Nanobody mutations against a bacterial VOC domain-containing protein

The target, a VOC domain-containing protein from bacteria: MNVQGFHHVAIQARDIERVTAFYRDLLGFPELARHPRPDGTLRSIWVGVPGGGFLAIEASSGEPEGRPFRHEHPGLLLLAFRIARSERDSVVSELTQAGVTLEHQTKWTVYVRDPEGNRVALSHHPED

The starting nanobody, numbered sequentially along its chain: EVQLVESGGGLVQAGGSLRLSCVASGITIRNAIMAWYRQPPGNERDWVATIYGDETDYADSVKGRFTVSRDNAKNTLYLQMNSLEPEDTATYYCWDNQNNIWGQGTLVTVSS

This is the structural model for those sequences.
Amino acid sequence: MNVQGFHHVAIQARDIERVTAFYRDLLGFPELARHPRPDGTLRSIWVGVPGGGFLAIEASSGEPEGRPFRHEHPGLLLLAFRIARSERDSVVSELTQAGVTLEHQTKWTVYVRDPEGNRVALSHHPED
Amino acid sequence: EVQLVESGGGLVQAGGSLRLSCVASGITIRNAIMAWYRQPPGNERDWVATIYGDETDYADSVKGRFTVSRDNAKNTLYLQMNSLEPEDTATYYCWDNQNNIWGQGTLVTVSS
């Protein structure tokens, strides 16, 4: 078996345009595709993740899960994206200026949520 | 070194056609996720078309008029533009997802 990396990750969103704006306009992930349903409403939007693969943002009618992290709920924990160490201060500044709450920070990593509560990290680990 | 170079832009009458090329060097575009974008004068850069494997996708404003394709032997991405309208006037860029590389762009001007 010769796995070559991530092909994509899919997330669900009630408001796919608002969630896409977070990844596309704030994180800078270029839009790659829009997939309408037969009635013309959007089913999904794809954004390119620099370095390979893409994030598929899929429409859903379910309630977003913006609840606090709980250890008793096993499952996908977060999406972590790579940044350069030299970009750490500008990343923190841009998130703050956009009104994004910095839920947690470590030496290497900043933790936030997208507009529907998905946990997102930006990390330069292991660069000091 | 890694480069994407667009060419094929120019002045064309409304209703005409152009084919843009994006030649990649220092990377292999085979099965890559690649896209075309355009930036109209004084506006933001807009997505036009994406190719990924054997699949293609298009912005609504260009569906049926534009076709993205790839020639792996020439390591070249193409954008065939038909039935051009003045609203298609823009600088056209290609982008490679894997390496996060943009070309320098090629200007397309569509006159009425």

Every structure here is modeled, and every statement about binding is a prediction drawn from the modeled interface, not a measurement.

1. We begin in the binder's CDR2 with Y52L, and computed binding stays about the same. Neither the aromatic tyrosine nor the smaller leucine gives a reliable placement on the target, so we have no contacts to compare. We keep the starting design.

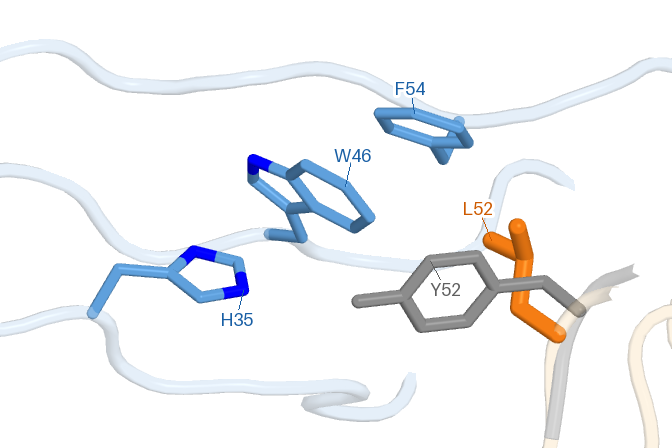
Y52L with target His35, Trp46 and Phe54, showing the old side chain in gray, the new one in orange and target residues in blue. Throughout, dashed lines are the polar contacts of just the one model drawn; the discussion ignores those that don't recur across predictions.

2. With I33N/T50P, in CDR1 and CDR2, computed binding goes down. One mutation makes a hydrophobic side chain polar, and the other removes a hydroxyl and constrains the backbone. The binder's position remains uncertain, so contacts cannot explain the loss.

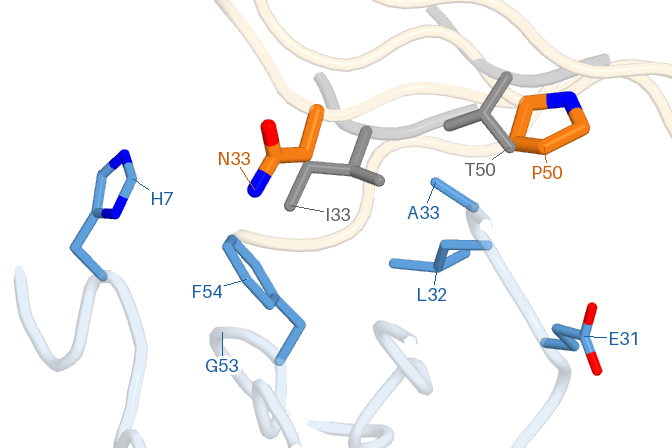
I33N/T50P with target His7, Glu31, Leu32, Ala33, Gly53 and Phe54.

3. I33L/N97P lowers computed binding. Leucine is a conservative replacement in CDR1, while proline takes both an amide side chain and a backbone NH out of CDR3. With no dependable model of the complex, we cannot say which matters.

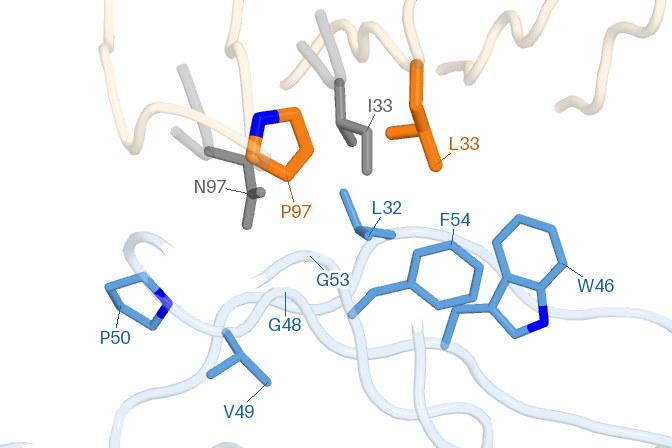
I33L/N97P with target Leu32, Trp46, Gly48, Val49, Pro50, Gly53 and Phe54.

4. Next is T50V/Q98Y, and computed binding goes down. Valine keeps threonine's shape without its hydroxyl, and tyrosine puts a large ring in CDR3. The docking is still unresolved, and the starting sequence remains the best design so far.

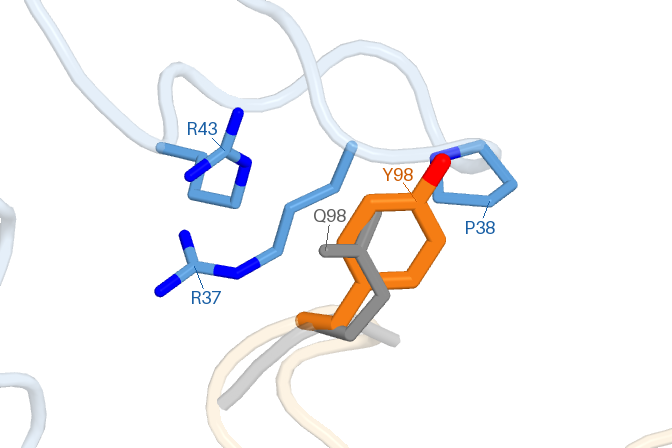
Q98Y with target Arg37, Pro38 and Arg43, the old binder laid onto the new pose.

5. Y52R sends computed binding sharply up. For the first time the binder has a well-defined position, with its Arg52 lying against Trp46 on a target strand. Arginine's long chain and flat, charged tip suit an aromatic face, which may help settle the complex. We carry Y52R forward.

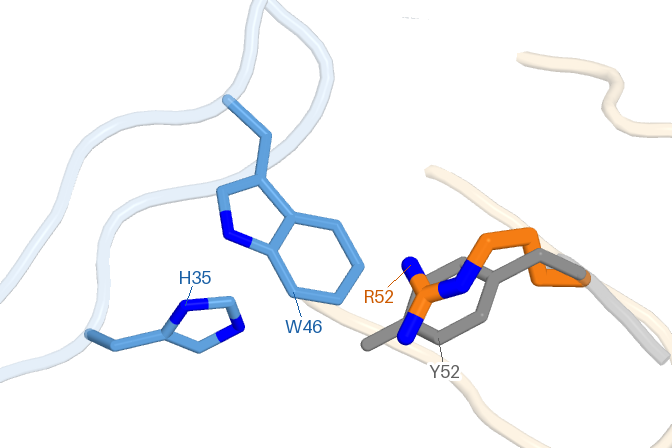
Y52R with target His35 and Trp46.

6. For D57M/Q98K, computed binding falls a long way. In CDR2, the binder's Asp57 rests on target Ala33 and hydrogen-bonds to His35; methionine keeps Ala33 and reaches Trp46, but gives up that bond. In CDR3, Gln98 bonds to the backbone of target Gly51, whereas Lys98 does so through its own backbone. The lost histidine bond is a plausible cost, though this pair cannot isolate it.

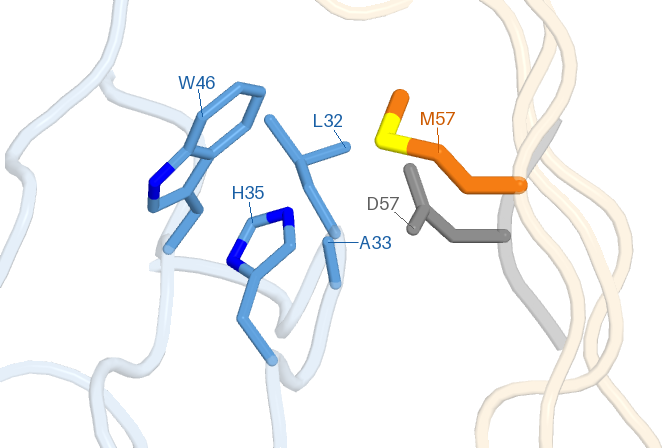
D57M with target Leu32, Ala33, His35 and Trp46.

7. D57W/Q98W brings a large drop in computed binding. Two bulky rings replace the polar side chains that bonded to target His35 and Gly51, and the model no longer places the binder reliably. Crowding is possible, but we have no new contacts to check it against.

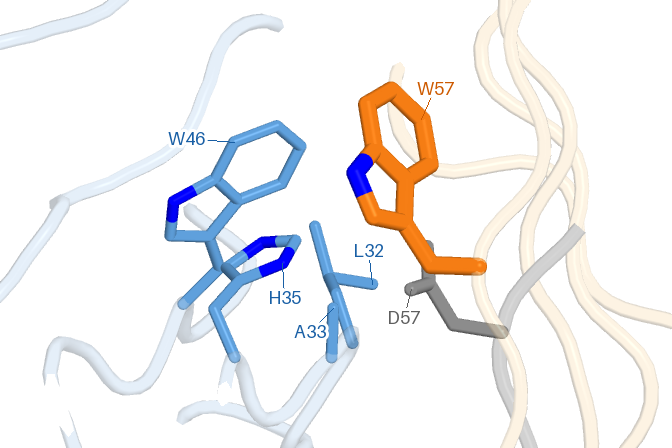
D57W with target Leu32, Ala33, His35 and Trp46.

8. Under R52M/D57F, computed binding goes far down. The binder's Met52 touches target Trp46 and Phe54, and Phe57 covers Ala33, His35 and Trp46. Binder residue 98 also gains a backbone-to-backbone bond with target Gly51. However, the His35 hydrogen bond disappears and framework Trp47 loses target Arg34, so added hydrophobic contact is evidently no guarantee.

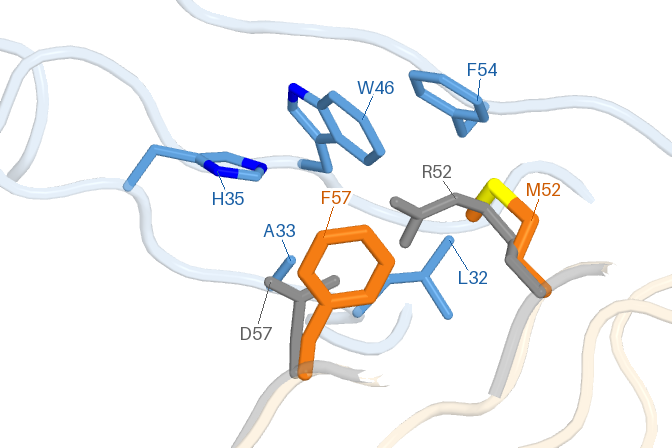
R52M/D57F with target Leu32, Ala33, His35, Trp46 and Phe54.

9. Q98K alone leaves computed binding essentially unchanged. The binder still bonds to the backbone of target Gly51, now through the lysine's main chain, which may be why glutamine is dispensable. This points toward D57M, or the combination, as the trouble in variant 6. The Y52R design stays.

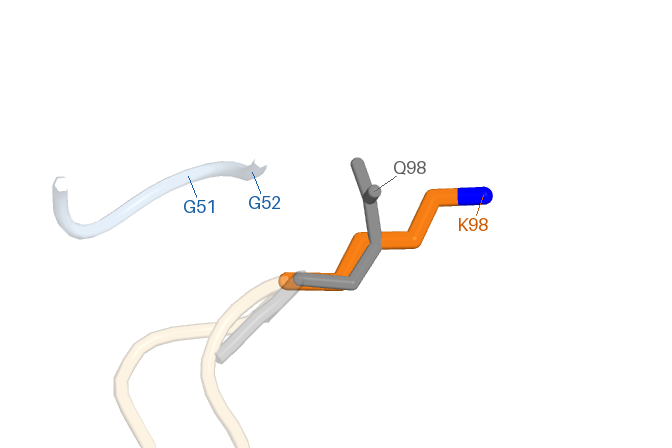
Q98K with target Gly51 and Gly52.

10. With R52D/Q98K, computed binding holds about level. The binder's Asp52 makes no lasting contact where arginine met target Trp46, and Lys98 only grazes Gly51 and Gly52. The contacts don't explain why these losses are tolerated, but a positive charge at binder position 52 appears not to be required. We keep neither mutation.

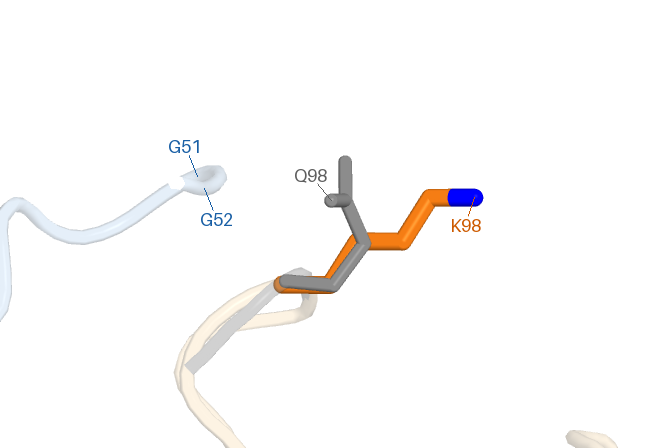
Q98K with target Gly51 and Gly52.

11. R52M/Q98K takes computed binding steeply down. The binder's position becomes uncertain, so we can no longer trace the contacts with target Trp46 and Gly51. Since Q98K alone is neutral, methionine at binder position 52 is the likely liability in this background, although we cannot see why it fares worse than aspartate.

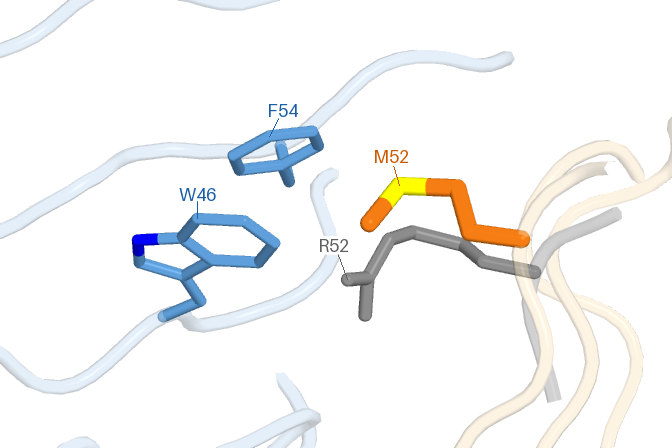
R52M with target Trp46 and Phe54.

12. Now D57M comes on its own, and computed binding goes down. The binder's Met57 contacts target Ala33 and Trp46 without the His35 bond, while its Arg52 leaves Trp46 and bonds to target His7. In CDR3, Asn97 gains a bond to the backbone of target Gly52, and Gln98 a main-chain bond to Gly51, but these don't compensate. Perhaps Met57 and Arg52 compete for the same tryptophan.

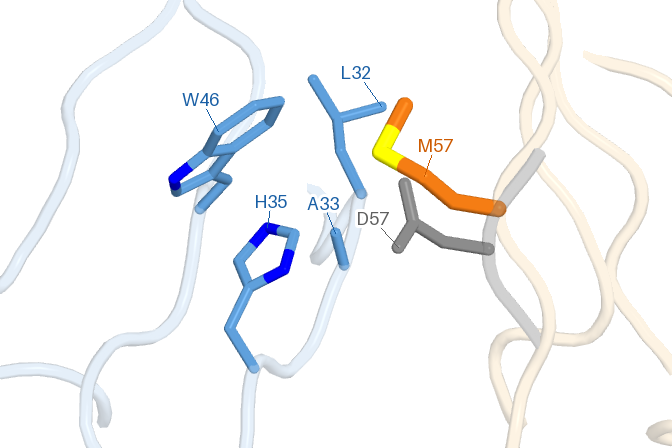
D57M with target Leu32, Ala33, His35 and Trp46.

13. After T50Q, computed binding is far lower. The binder's Thr50 sits against target Leu32 and hydrogen-bonds to its backbone; with glutamine, no trustworthy arrangement emerges. Glutamine can form hydrogen bonds too, so the short reach of threonine probably matters this close to the target's strand.

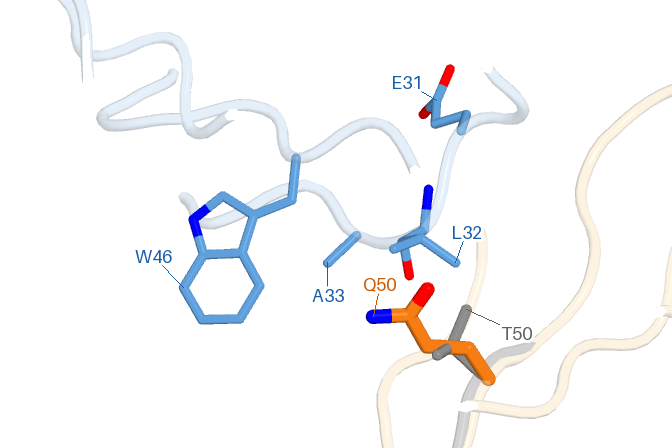
T50Q with target Glu31, Leu32, Ala33 and Trp46, the variant laid onto the earlier design's pose.

14. In CDR3, Q98H/N100W reduces computed binding. The binder's Asn100 touches only target Pro50, whereas Trp100 spreads over Phe29, Pro30, Gly48, Val49 and Pro50. His98 merely brushes target Gly51 and Gly52, without glutamine's bond. Meanwhile, binder Trp95 loses Leu32 and Gly48, and Asn97 gains Leu32 but loses its bond to the Val49 backbone. The new contacts seem to come at their neighbors' expense.

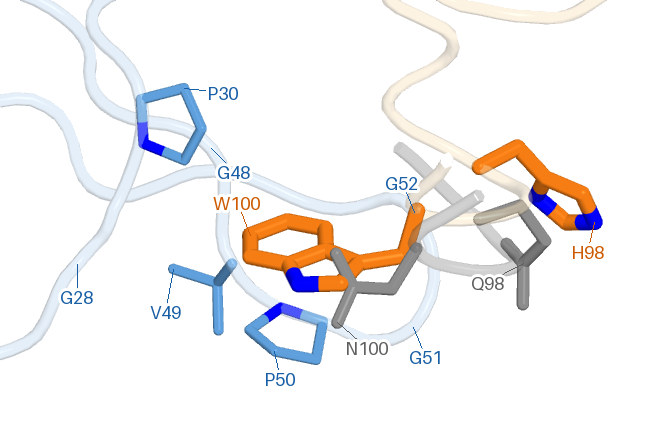
Q98H/N100W with target Gly28, Pro30, Gly48, Val49, Pro50, Gly51 and Gly52.

15. With R52L/D57M, computed binding goes up. The binder's Leu52 meets target Phe54 instead of Trp46, and Met57 lies across Ala33, His35 and Trp46. The gain comes despite losing both the His35 bond and framework Trp47's contact with target Arg34. This differs from variant 12 only at position 52, so leucine is the better partner for Met57, perhaps because it leaves Trp46 free. We carry both mutations forward.

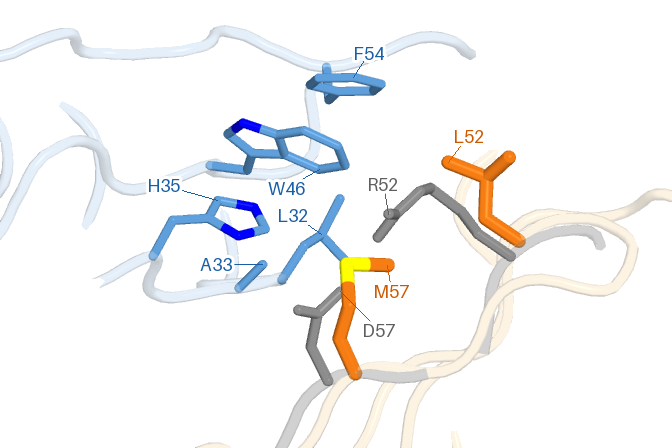
R52L/D57M with target Leu32, Ala33, His35, Trp46 and Phe54.

16. A32N/Q98K raises computed binding. Binder position 32, in CDR1, has no persistent target contact as either alanine or asparagine, and Lys98 only skims target Gly51 and Gly52, without glutamine's bond. Elsewhere, binder Ile33 takes up target Phe54 as Leu52 lets go, and Trp95 gains Pro50. The benefit may be an indirect resettling of the loops, but neither mutation is tested alone in this background. This becomes the best design so far.

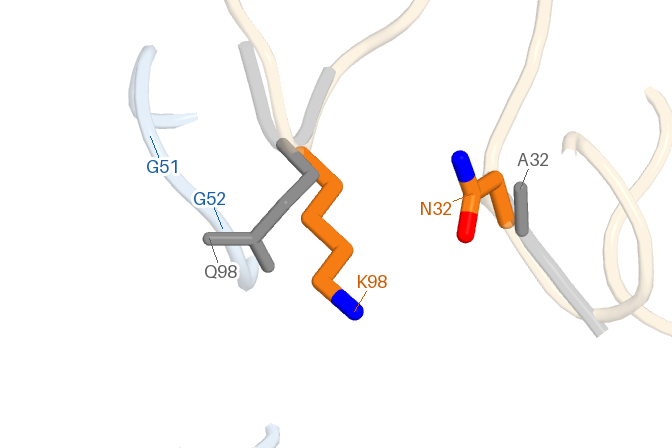
A32N/Q98K with target Gly51 and Gly52.

17. For W95Y, in CDR3, computed binding goes down. The binder's tryptophan spans target Pro30, Leu32, Gly48 and Pro50, while tyrosine retains only Pro30. Binder Asn97 also loses its Val49 backbone bond and its contact with Gly52, although Lys98 gains a main-chain bond to Gly51 and touches Gly52. The smaller ring seems unable to bridge this nonpolar patch, so Trp95 stays.

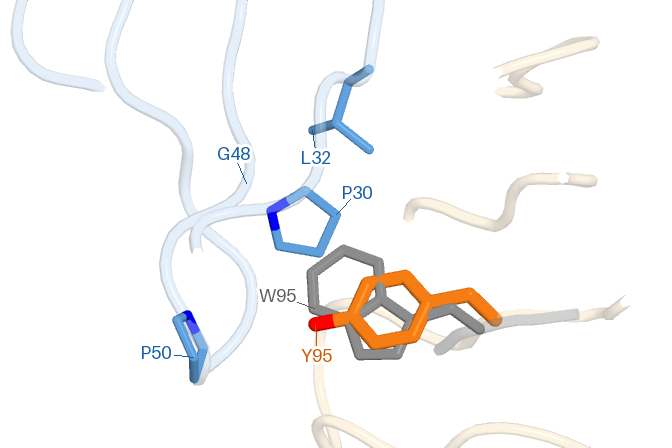
W95Y with target Pro30, Leu32, Gly48 and Pro50.

18. T50F/M57W cuts computed binding heavily. The binder's Phe50 reaches target Leu32, Ala33 and Trp46 but cannot make threonine's backbone bond, and Trp57 meets the same residues as methionine did. Binder Ile33 gains target Gly53, while Trp47 loses Glu31 and Trp95 loses Pro50. The missing bond and the extra bulk may both contribute.

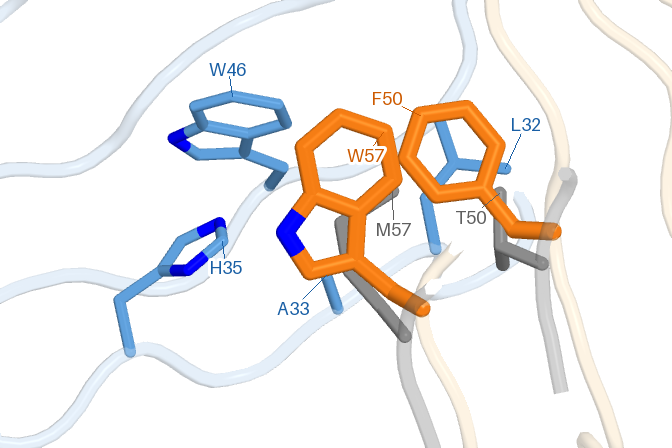
T50F/M57W with target Leu32, Ala33, His35 and Trp46.

19. With T50I, computed binding goes down sharply. The model loses a dependable placement for the binder, where Thr50 had both touched target Leu32 and bonded to its backbone. Isoleucine is branched like threonine, but larger and without a hydroxyl. Together with T50Q, this suggests the site needs both small size and a hydrogen-bonding group.

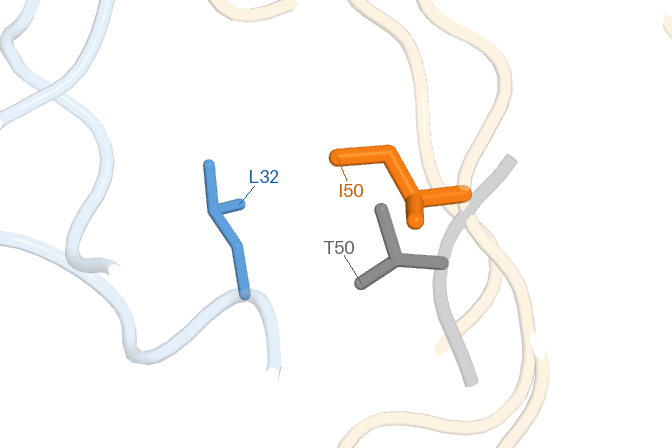
T50I with target Leu32.

The best design overall is variant 16, which carries A32N/Y52L/D57M/Q98K relative to the start. Its computed binding is far higher than the starting design's, and its interface is modeled with confidence.

Its sequence: EVQLVESGGGLVQAGGSLRLSCVASGITIRNNIMAWYRQPPGNERDWVATILGDETMYADSVKGRFTVSRDNAKNTLYLQMNSLEPEDTATYYCWDNKNNIWGQGTLVTVSS

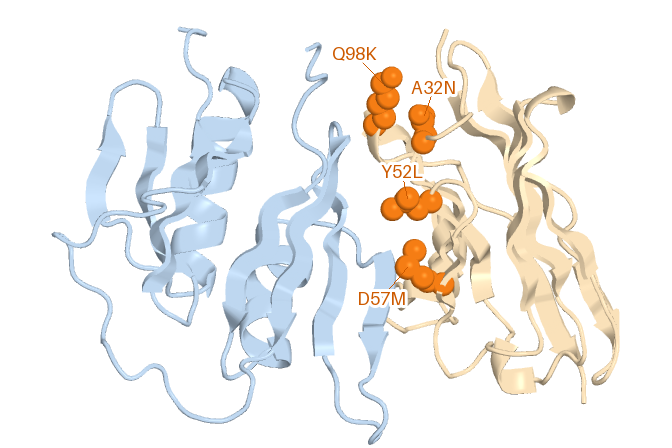
The final complex, with the target in pale blue, the binder in pale orange and the side chains that differ from the start as orange spheres.

So what does this target want? The predictions favor a binder that covers its nonpolar surface while hydrogen-bonding to its exposed backbone, especially around target Leu32. Small, polar Thr50 and framework Trp47 of the binder both bond to that backbone, with Trp47 lying along Glu31 to Arg34 and Ile33 contacting Leu32 and Phe54. Framework Tyr37 bonds to the backbone of target Glu31 and, with Trp102, meets Pro30. These framework contacts are modeled but untested by mutation.

In CDR3, the predictions favor the broad ring of Trp95 across target Pro30, Leu32, Gly48 and Pro50. Beside it, the binder's Asn97 bonds to the backbones of target Val49, Gly51 and Gly53, and Asn100 touches Pro50. In CDR2, flexible Met57 suits target Ala33, His35 and Trp46 when paired with Leu52; alongside Arg52, aspartate does better. Binder position 98 accepts glutamine or lysine.

The predictions argue against replacing Thr50, shrinking Trp95 or putting methionine at binder position 52. Every variant that adds an aromatic ring at binder position 50, 57, 98 or 100 also has lower computed binding, though each carries a second mutation. Above all, judge positions 52 and 57 together, because the same side chain can lower computed binding beside one partner and be part of a gain beside another.